User: A phenylalanine sits among leucines and prolines on a helical stretch of my target, the FAD/FMN-containing dehydrogenase from Azotobacter chroococcum.

The target sequence is: MRFFAGIVLCLAPFWAQALEVGERLAPWTLLDQHDQACSLSEETRILLVARSMDGARLVESALKARPQGYLEARRVVFVADISRMPSLIARLFAVPAMRDYPYRVLLDRDARVASRYPGDPAKVLWLDLEQGQLRARREFGDAGALAAALEQVTP

My starting minibinder, of 73 residues, is: GEEELEALTLKFVSLYFAFLRRIRRRRGRRGEEEAEERVKRFRRLMMEKFFDALDDPPDPDELQSKTLEIINQ

In silico complex, binder last:
């Protein structure tokens, strides 16, 4: 009994702040840069999350030479947390620029989705999903590594 | 803070409309597609410069100088 109490106290803060493998992700819907709705579904295999300009640049660099539909073919969904961006900057500069991207960007304007998935804001969070459940979690700080990981995903 | 973020935002918005006015004055001798491409490049540049300024705020004189360089391209 005393041994289990000590172990629980050491782990309690750890469990309060981490996603667990096997956890089912709550559903959500966001609009993309073209105002089209996209939902997290059980068919989603990879959720990418960027919550900074550094993260967004990593994804852009990794997808630079890839054709339109590259992420969709791999069942990858990309969420960008733009909640810290002033609305005028997003409206006039960021969203119009994203409309020229050959990939879909789901816009989390209020951090209501990205805040569910903690991680290093300077990196890209990668969640491996199976039937809506978390299987593994990675973070990428290098565009080449992200590009290589995406290419290994079979369409 | 919030006051500095608002001032930076308004500065960048002002730059954007100044750029648009300059493009409209010159558009009569250029194709519409050329003007659209310049506007797309400017939006991307402004987005990138805004976030650079958030991470490493320039002094007011430096921001003004860099702004004028962008408009005059």
């Amino acid at each position: 009994m005393r041994f289990f109490a000590g172990i629980v106290l050491c782990l309690a803060p750890f469990w309060a702040q981490a996603l667990e493998v096997g956890e089912r992700l709550a559903p959500w819907t966001l609009l993309d840069q073209h105002d089209q709705a996209c939902s997290l579904s059980e068919e989603t295999r990879i959720l990418l999350v960027a919550r900074s300009m550094d993260g967004a640049r990593l994804v852009e660099s990794a997808l630079k030479a890839r054709p339109q539909g590259y992420l969709e073919a791999r069942r990858v969904v990309f969420v960008a947390d733009i909640s810290r961006m002033p609305s005028l900057i997003a409206r006039l500069f960021a969203v119009p620029a994203m409309r020229d991207y050959p990939y879909r960007v789901l816009l989390d304007r209020d951090a209501r989705v990205a805040s569910r998935y903690p991680g290093d804001p300077a990196k890209v969070l990668w969640l491996d999903l199976e039937q809506g459940q978390l299987r593994a979690r990675r973070e990428f700080g290098d565009a080449g590594a992200l590009a290589a990981a995406l290419e290994q995903v079979t369409p | 803070g919030e006051e500095e973020l608002e001032a930076l935002t308004l500065k960048f918005v002002s730059l954007y409309f100044a750029f648009l006015r300059r493009i409209r004055r010159r558009r009569g001798r250029r194709g519409e597609e050329e003007a659209e491409e310049r506007v797309k490049r400017f939006r991307r540049l402004m987005m990138e410069k805004f976030f650079d300024a958030l991470d490493d705020p320039p002094d007011p004189d430096e921001l003004q100088s860099k702004t004028l360089e962008i408009i005059n391209q």

How do they meet?

Reply: All structures and binding outcomes here are computed rather than measured. That phenylalanine is target F93, touched by binder Y16, R43 and M46. The binder's first helix lies along target P86, L88, I89 and L92. Its second helix sets M47 and F51 against target M53, while K40, R44 and D52 form salt bridges with target D100, E60 and R57, respectively.

User: What do the binder changes T9I, R43H and M47A do to binding?

Reply: They greatly weaken predicted binding. Originally, T9 touches target L88 and I89, R43 meets F93 and P96, and M47 meets M53 and A94. Alanine may leave a gap, but this design has no reliable pose, and no single change can be blamed.

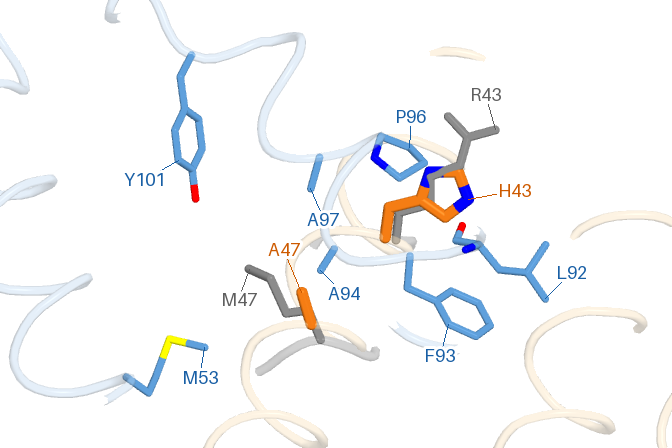
R43H and M47A near target M53, F93 and P96, with old side chains gray, new ones orange and target residues blue. These views use one predicted model apiece and draw its polar contacts as dashes; a bond that most other predictions lack is treated as absent in the text.

User: How would binding shift with M46F, M47W and D52R?

Reply: It would likely weaken sharply. Rigid rings replace flexible methionines at target F93 and M53, and a positive charge replaces the partner of target R57. Crowding and repulsion are plausible, though the binder's placement is too uncertain to tell.

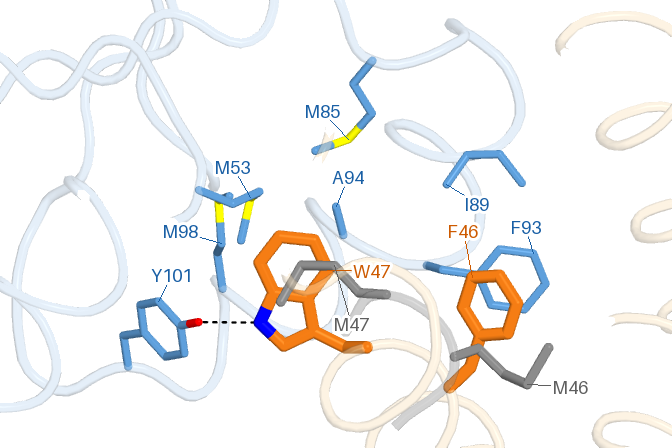
M47W and M46F near target M53, M85 and F93.

User: Is combining R43L, M47Y and F50G favourable?

Reply: No, it is predicted to be very unfavourable. Glycine removes the binder ring that lies on target P86 and I89 and may loosen the second helix, while the other changes alter side chains facing target F93 and M53. No dependable complex emerges to separate these effects.

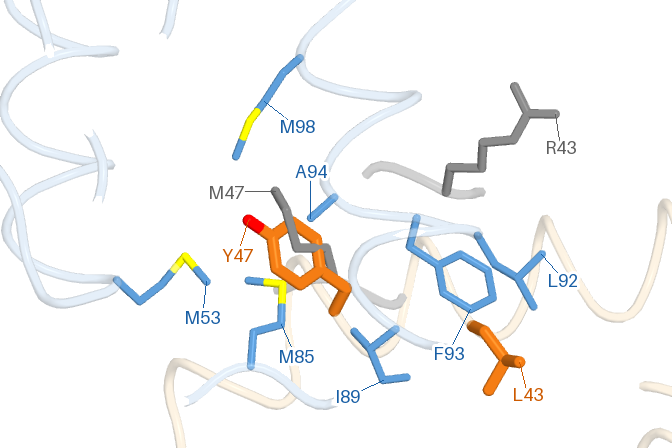
M47Y and R43L near target M53, F93 and A94.

User: Would T9W, F12V and K40Y help or hurt?

Reply: They are expected to hurt badly. Tryptophan adds bulk beside target L88 and I89, valine shortens a side chain grazing I89 and F93, and tyrosine gives up the charge paired with target D100. The new contacts cannot be trusted, and the starting design remains the current lead.

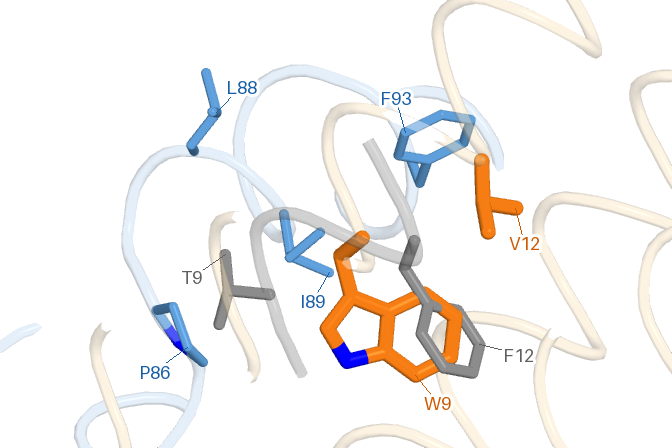
T9W and F12V near target L88, I89 and F93.

User: What do M46G, F51W and Q64H do to binding?

Reply: They greatly strengthen predicted binding, making this design the current lead. Binder F51 touches target M53 and M85, whereas W51 also reaches S52, A56, I82 and M98, suggesting a better-filled pocket. Binder G46 only grazes target F93, but binder F12 and F42 now rest against that ring. Position 64, on the third helix, makes no lasting contact either way. This design alone cannot apportion the credit.

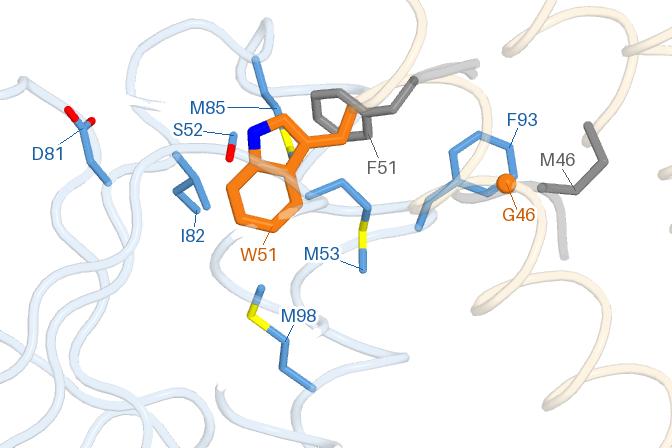
F51W and M46G near target M53, I82, M85 and F93.

User: How would binding shift if this lead took on R43A?

Reply: It would probably not shift. Alanine keeps the contact with target P96 and adds A97, while binder K40 gains a salt bridge to target D100. The long, charged side chain seems dispensable, though the current lead keeps it.

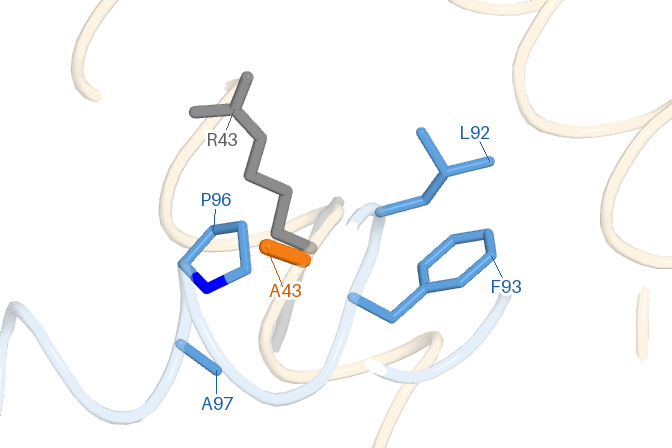
R43A near target P96 and A97.

User: Is F50V a favourable change?

Reply: No, the prediction is unfavourable. Valine still touches target P86 and I89, but binder M47 loses target A97 and M98. The larger ring may cover the patch better and help seat the second helix.

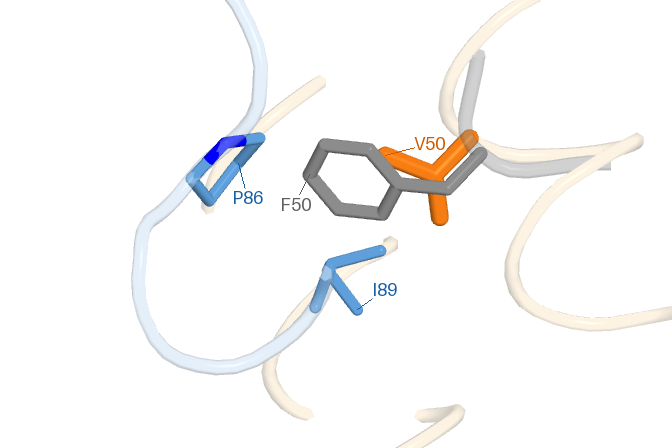
F50V near target P86 and I89.

User: Would F12V alone help or hurt?

Reply: It is predicted to hurt. Either side chain reaches target F93 from the first helix, and binder F17 even gains target L92, so the contacts do not explain the loss. Perhaps valine offers too little hydrophobic surface.

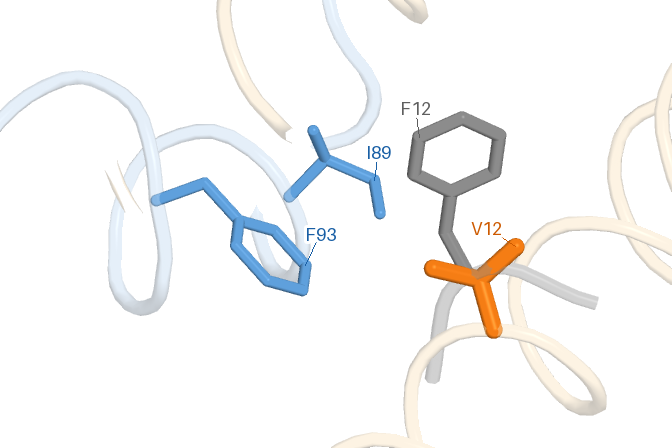
F12V near target I89 and F93.

User: What do F12A, R43V and M47I do to binding?

Reply: They weaken computed binding severely. In the current lead, F12 meets target F93, R43 meets P96, and M47 nestles among M53, F93, A94, A97 and M98. Branched isoleucine may fit that space poorly, but the changes come together and leave no credible pose.

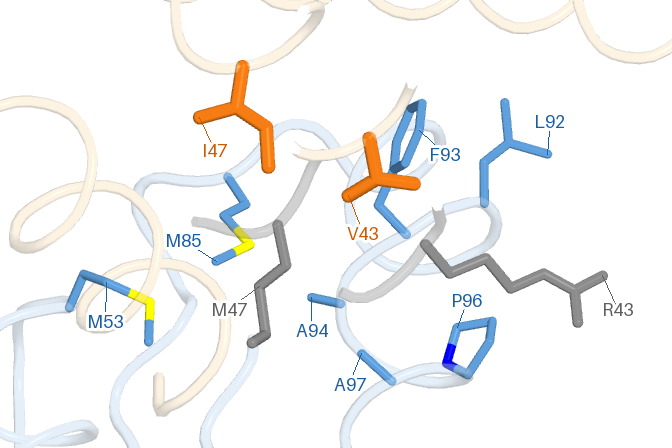
M47I and R43V laid onto the earlier design's pose, near target M53, F93 and P96.

User: How would binding shift with W51H?

Reply: It would likely weaken a great deal. Binder W51 spans a largely hydrophobic pocket including target M53, I82, M85 and M98. Smaller, more polar histidine presumably cannot fill it, and the binder no longer docks convincingly.

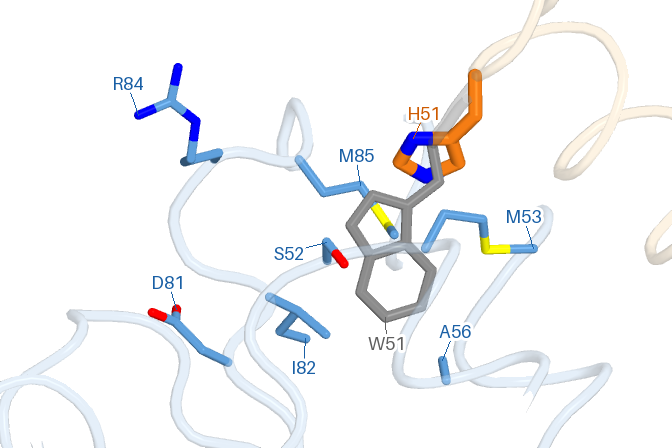
W51H near target M53, I82 and M85.

User: Is F12L favourable?

Reply: It is predicted to be neutral, so the current lead stands. Leucine keeps the contact with target F93. Binder F17 gains target L92, while binder L5 and T9 lose target P86. Compared with valine, leucine's longer reach or better suitability for a helix may let it replace the ring.

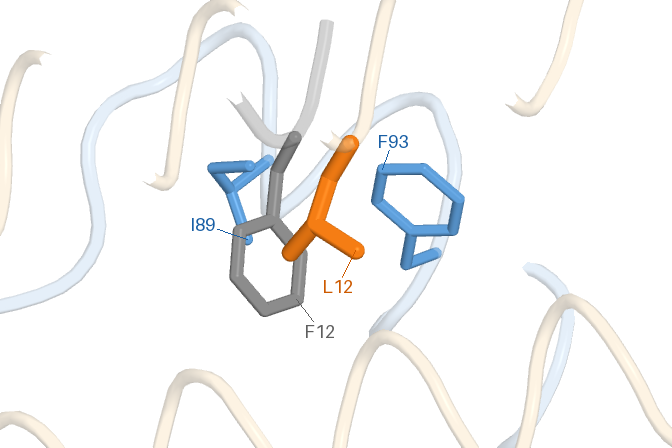
F12L near target I89 and F93.

User: Would W51F help or hurt?

Reply: It is expected to hurt. Phenylalanine holds target M53, I82 and M85 but loses S52, A56 and M98, and binder M47 also loses target M98. This reversal isolates position 51, indicating that tryptophan contributes to the earlier gain.

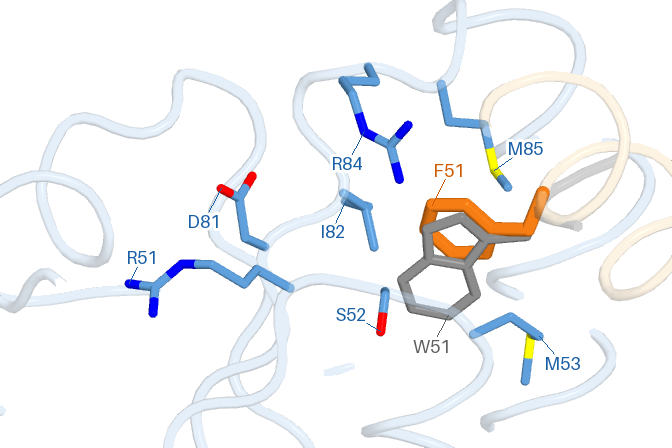
W51F near target S52, M53, I82 and M85.

User: What does R43Q do to binding?

Reply: Nothing notable; predicted binding holds steady. Glutamine stays on target P96 and adds a hydrogen bond to the backbone of target L92. That bond may merely replace one to water, and the change is not carried forward.

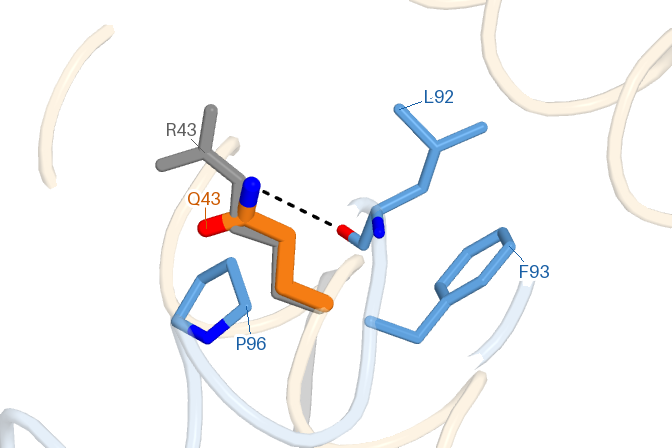
R43Q near target L92, F93 and P96.

User: How would binding shift with F42Q, M47I and E48I?

Reply: It would likely fall steeply. Binder F42 gives up its ring beside target F93, while M47 and E48, both touching target M53, become branched residues less suited to a helix. Without a trustworthy pose, any of them could be responsible.

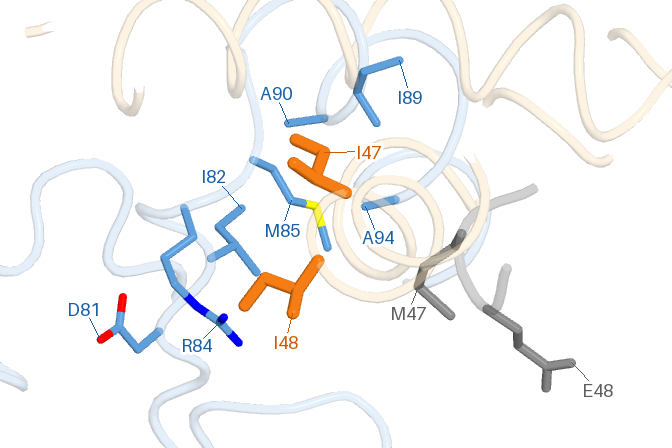
M47I and E48I laid onto the earlier design's pose, near target I82, M85 and A94.

User: Is F42R favourable on its own?

Reply: No, it is predicted to be strongly unfavourable. A charged side chain replaces the ring lying against target F93, and the binder's position becomes uncertain. This suggests that the spot needs nonpolar packing, perhaps also to support the binder's own fold.

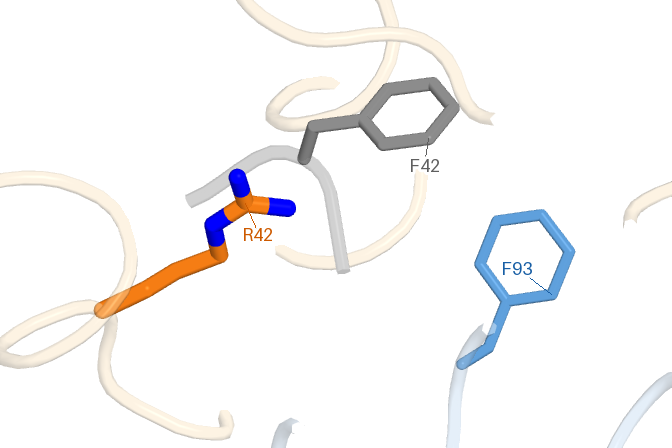
F42R laid onto the earlier design's pose, beside target F93.

User: Would K49Q help or hurt?

Reply: It is predicted to help, and this design becomes the current lead. Neither lysine nor glutamine at this second-helix position touches the target consistently, so the contacts leave the gain unexplained.

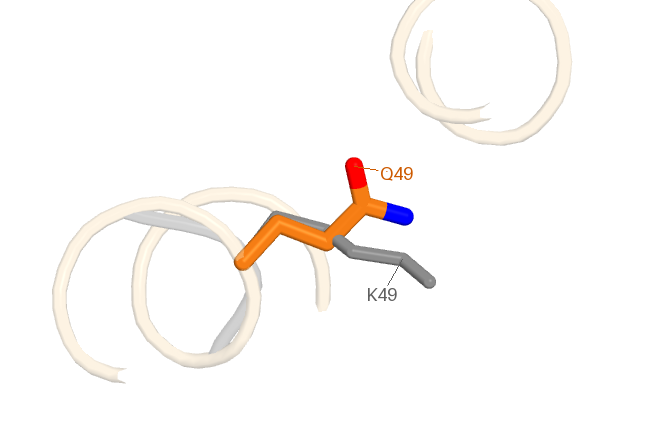
K49Q, with no target residue close enough to be drawn.

User: What does L54K do to binding?

Reply: It strengthens modelled binding and joins the current lead. Leucine, late in the second helix, rests on target R84 and M85. Lysine keeps R84, gives up M85 and hydrogen-bonds to the backbone of target S83, while its own backbone bonds to that of R84. A polar residue may suit this loop's available backbone groups. The first helix adjusts too, with binder V13 gaining target L92 and F93 as binder Y16 loses L92.

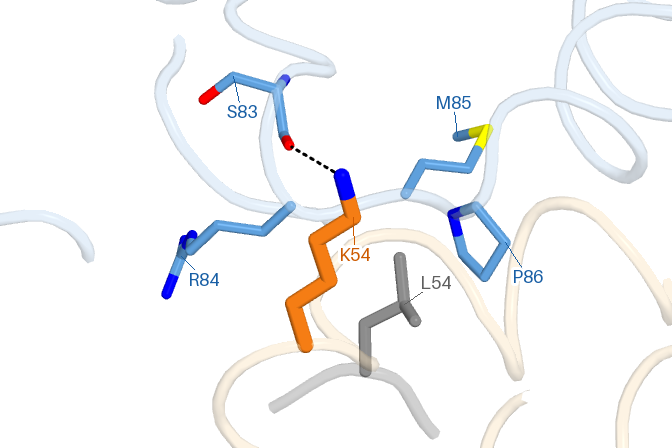
L54K near target S83, R84 and M85, with the old binder laid onto the new pose.

User: How would binding shift with W51Y?

Reply: It would likely weaken greatly. Tyrosine preserves tryptophan's hydrogen bond to the backbone of target D81, but loses target A56, A80 and M98. Binder A53 also loses its backbone bond to target R84. As with histidine and phenylalanine, a single ring seems too small for the pocket.

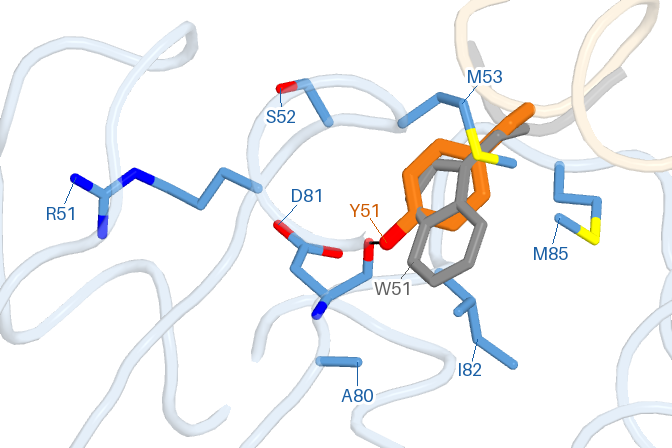
W51Y near target M53, A80, D81 and I82.

User: Which design is best overall, and what does this target want from a binder?

Reply: The best carries M46G, K49Q, F51W, L54K and Q64H, and is predicted to bind far better than the start.

Its sequence is: GEEELEALTLKFVSLYFAFLRRIRRRRGRRGEEEAEERVKRFRRLGMEQFWDAKDDPPDPDELHSKTLEIINQ

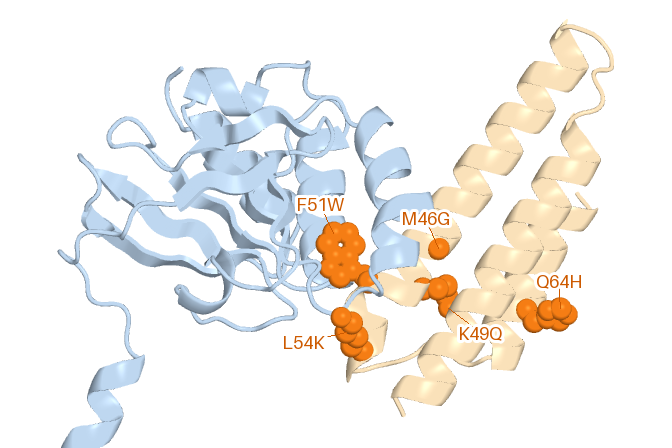
The whole final complex, with the target pale blue, the binder pale orange and side chains that differ from the start as orange spheres.

The predictions favour tryptophan at binder position 51, filling the pocket lined by target M53, A56, A80, I82, M85 and M98. Every smaller ring tried there does worse. They also favour substantial hydrophobic side chains around target F93, I89 and P86: phenylalanine at binder positions 42 and 50, and phenylalanine or leucine at 12.

Along the target loop at S83 and R84, they favour polar partners, with binder K54 making backbone hydrogen bonds and D52 and D55 forming salt bridges to target R84. Glutamine is preferred to lysine at binder position 49 for no evident reason, while position 43 accepts arginine, alanine or glutamine.

They argue against valine at binder positions 12 or 50 and arginine at 42. Keeping binder M47 also looks prudent, since every design replacing it fares far worse, although it is never changed alone.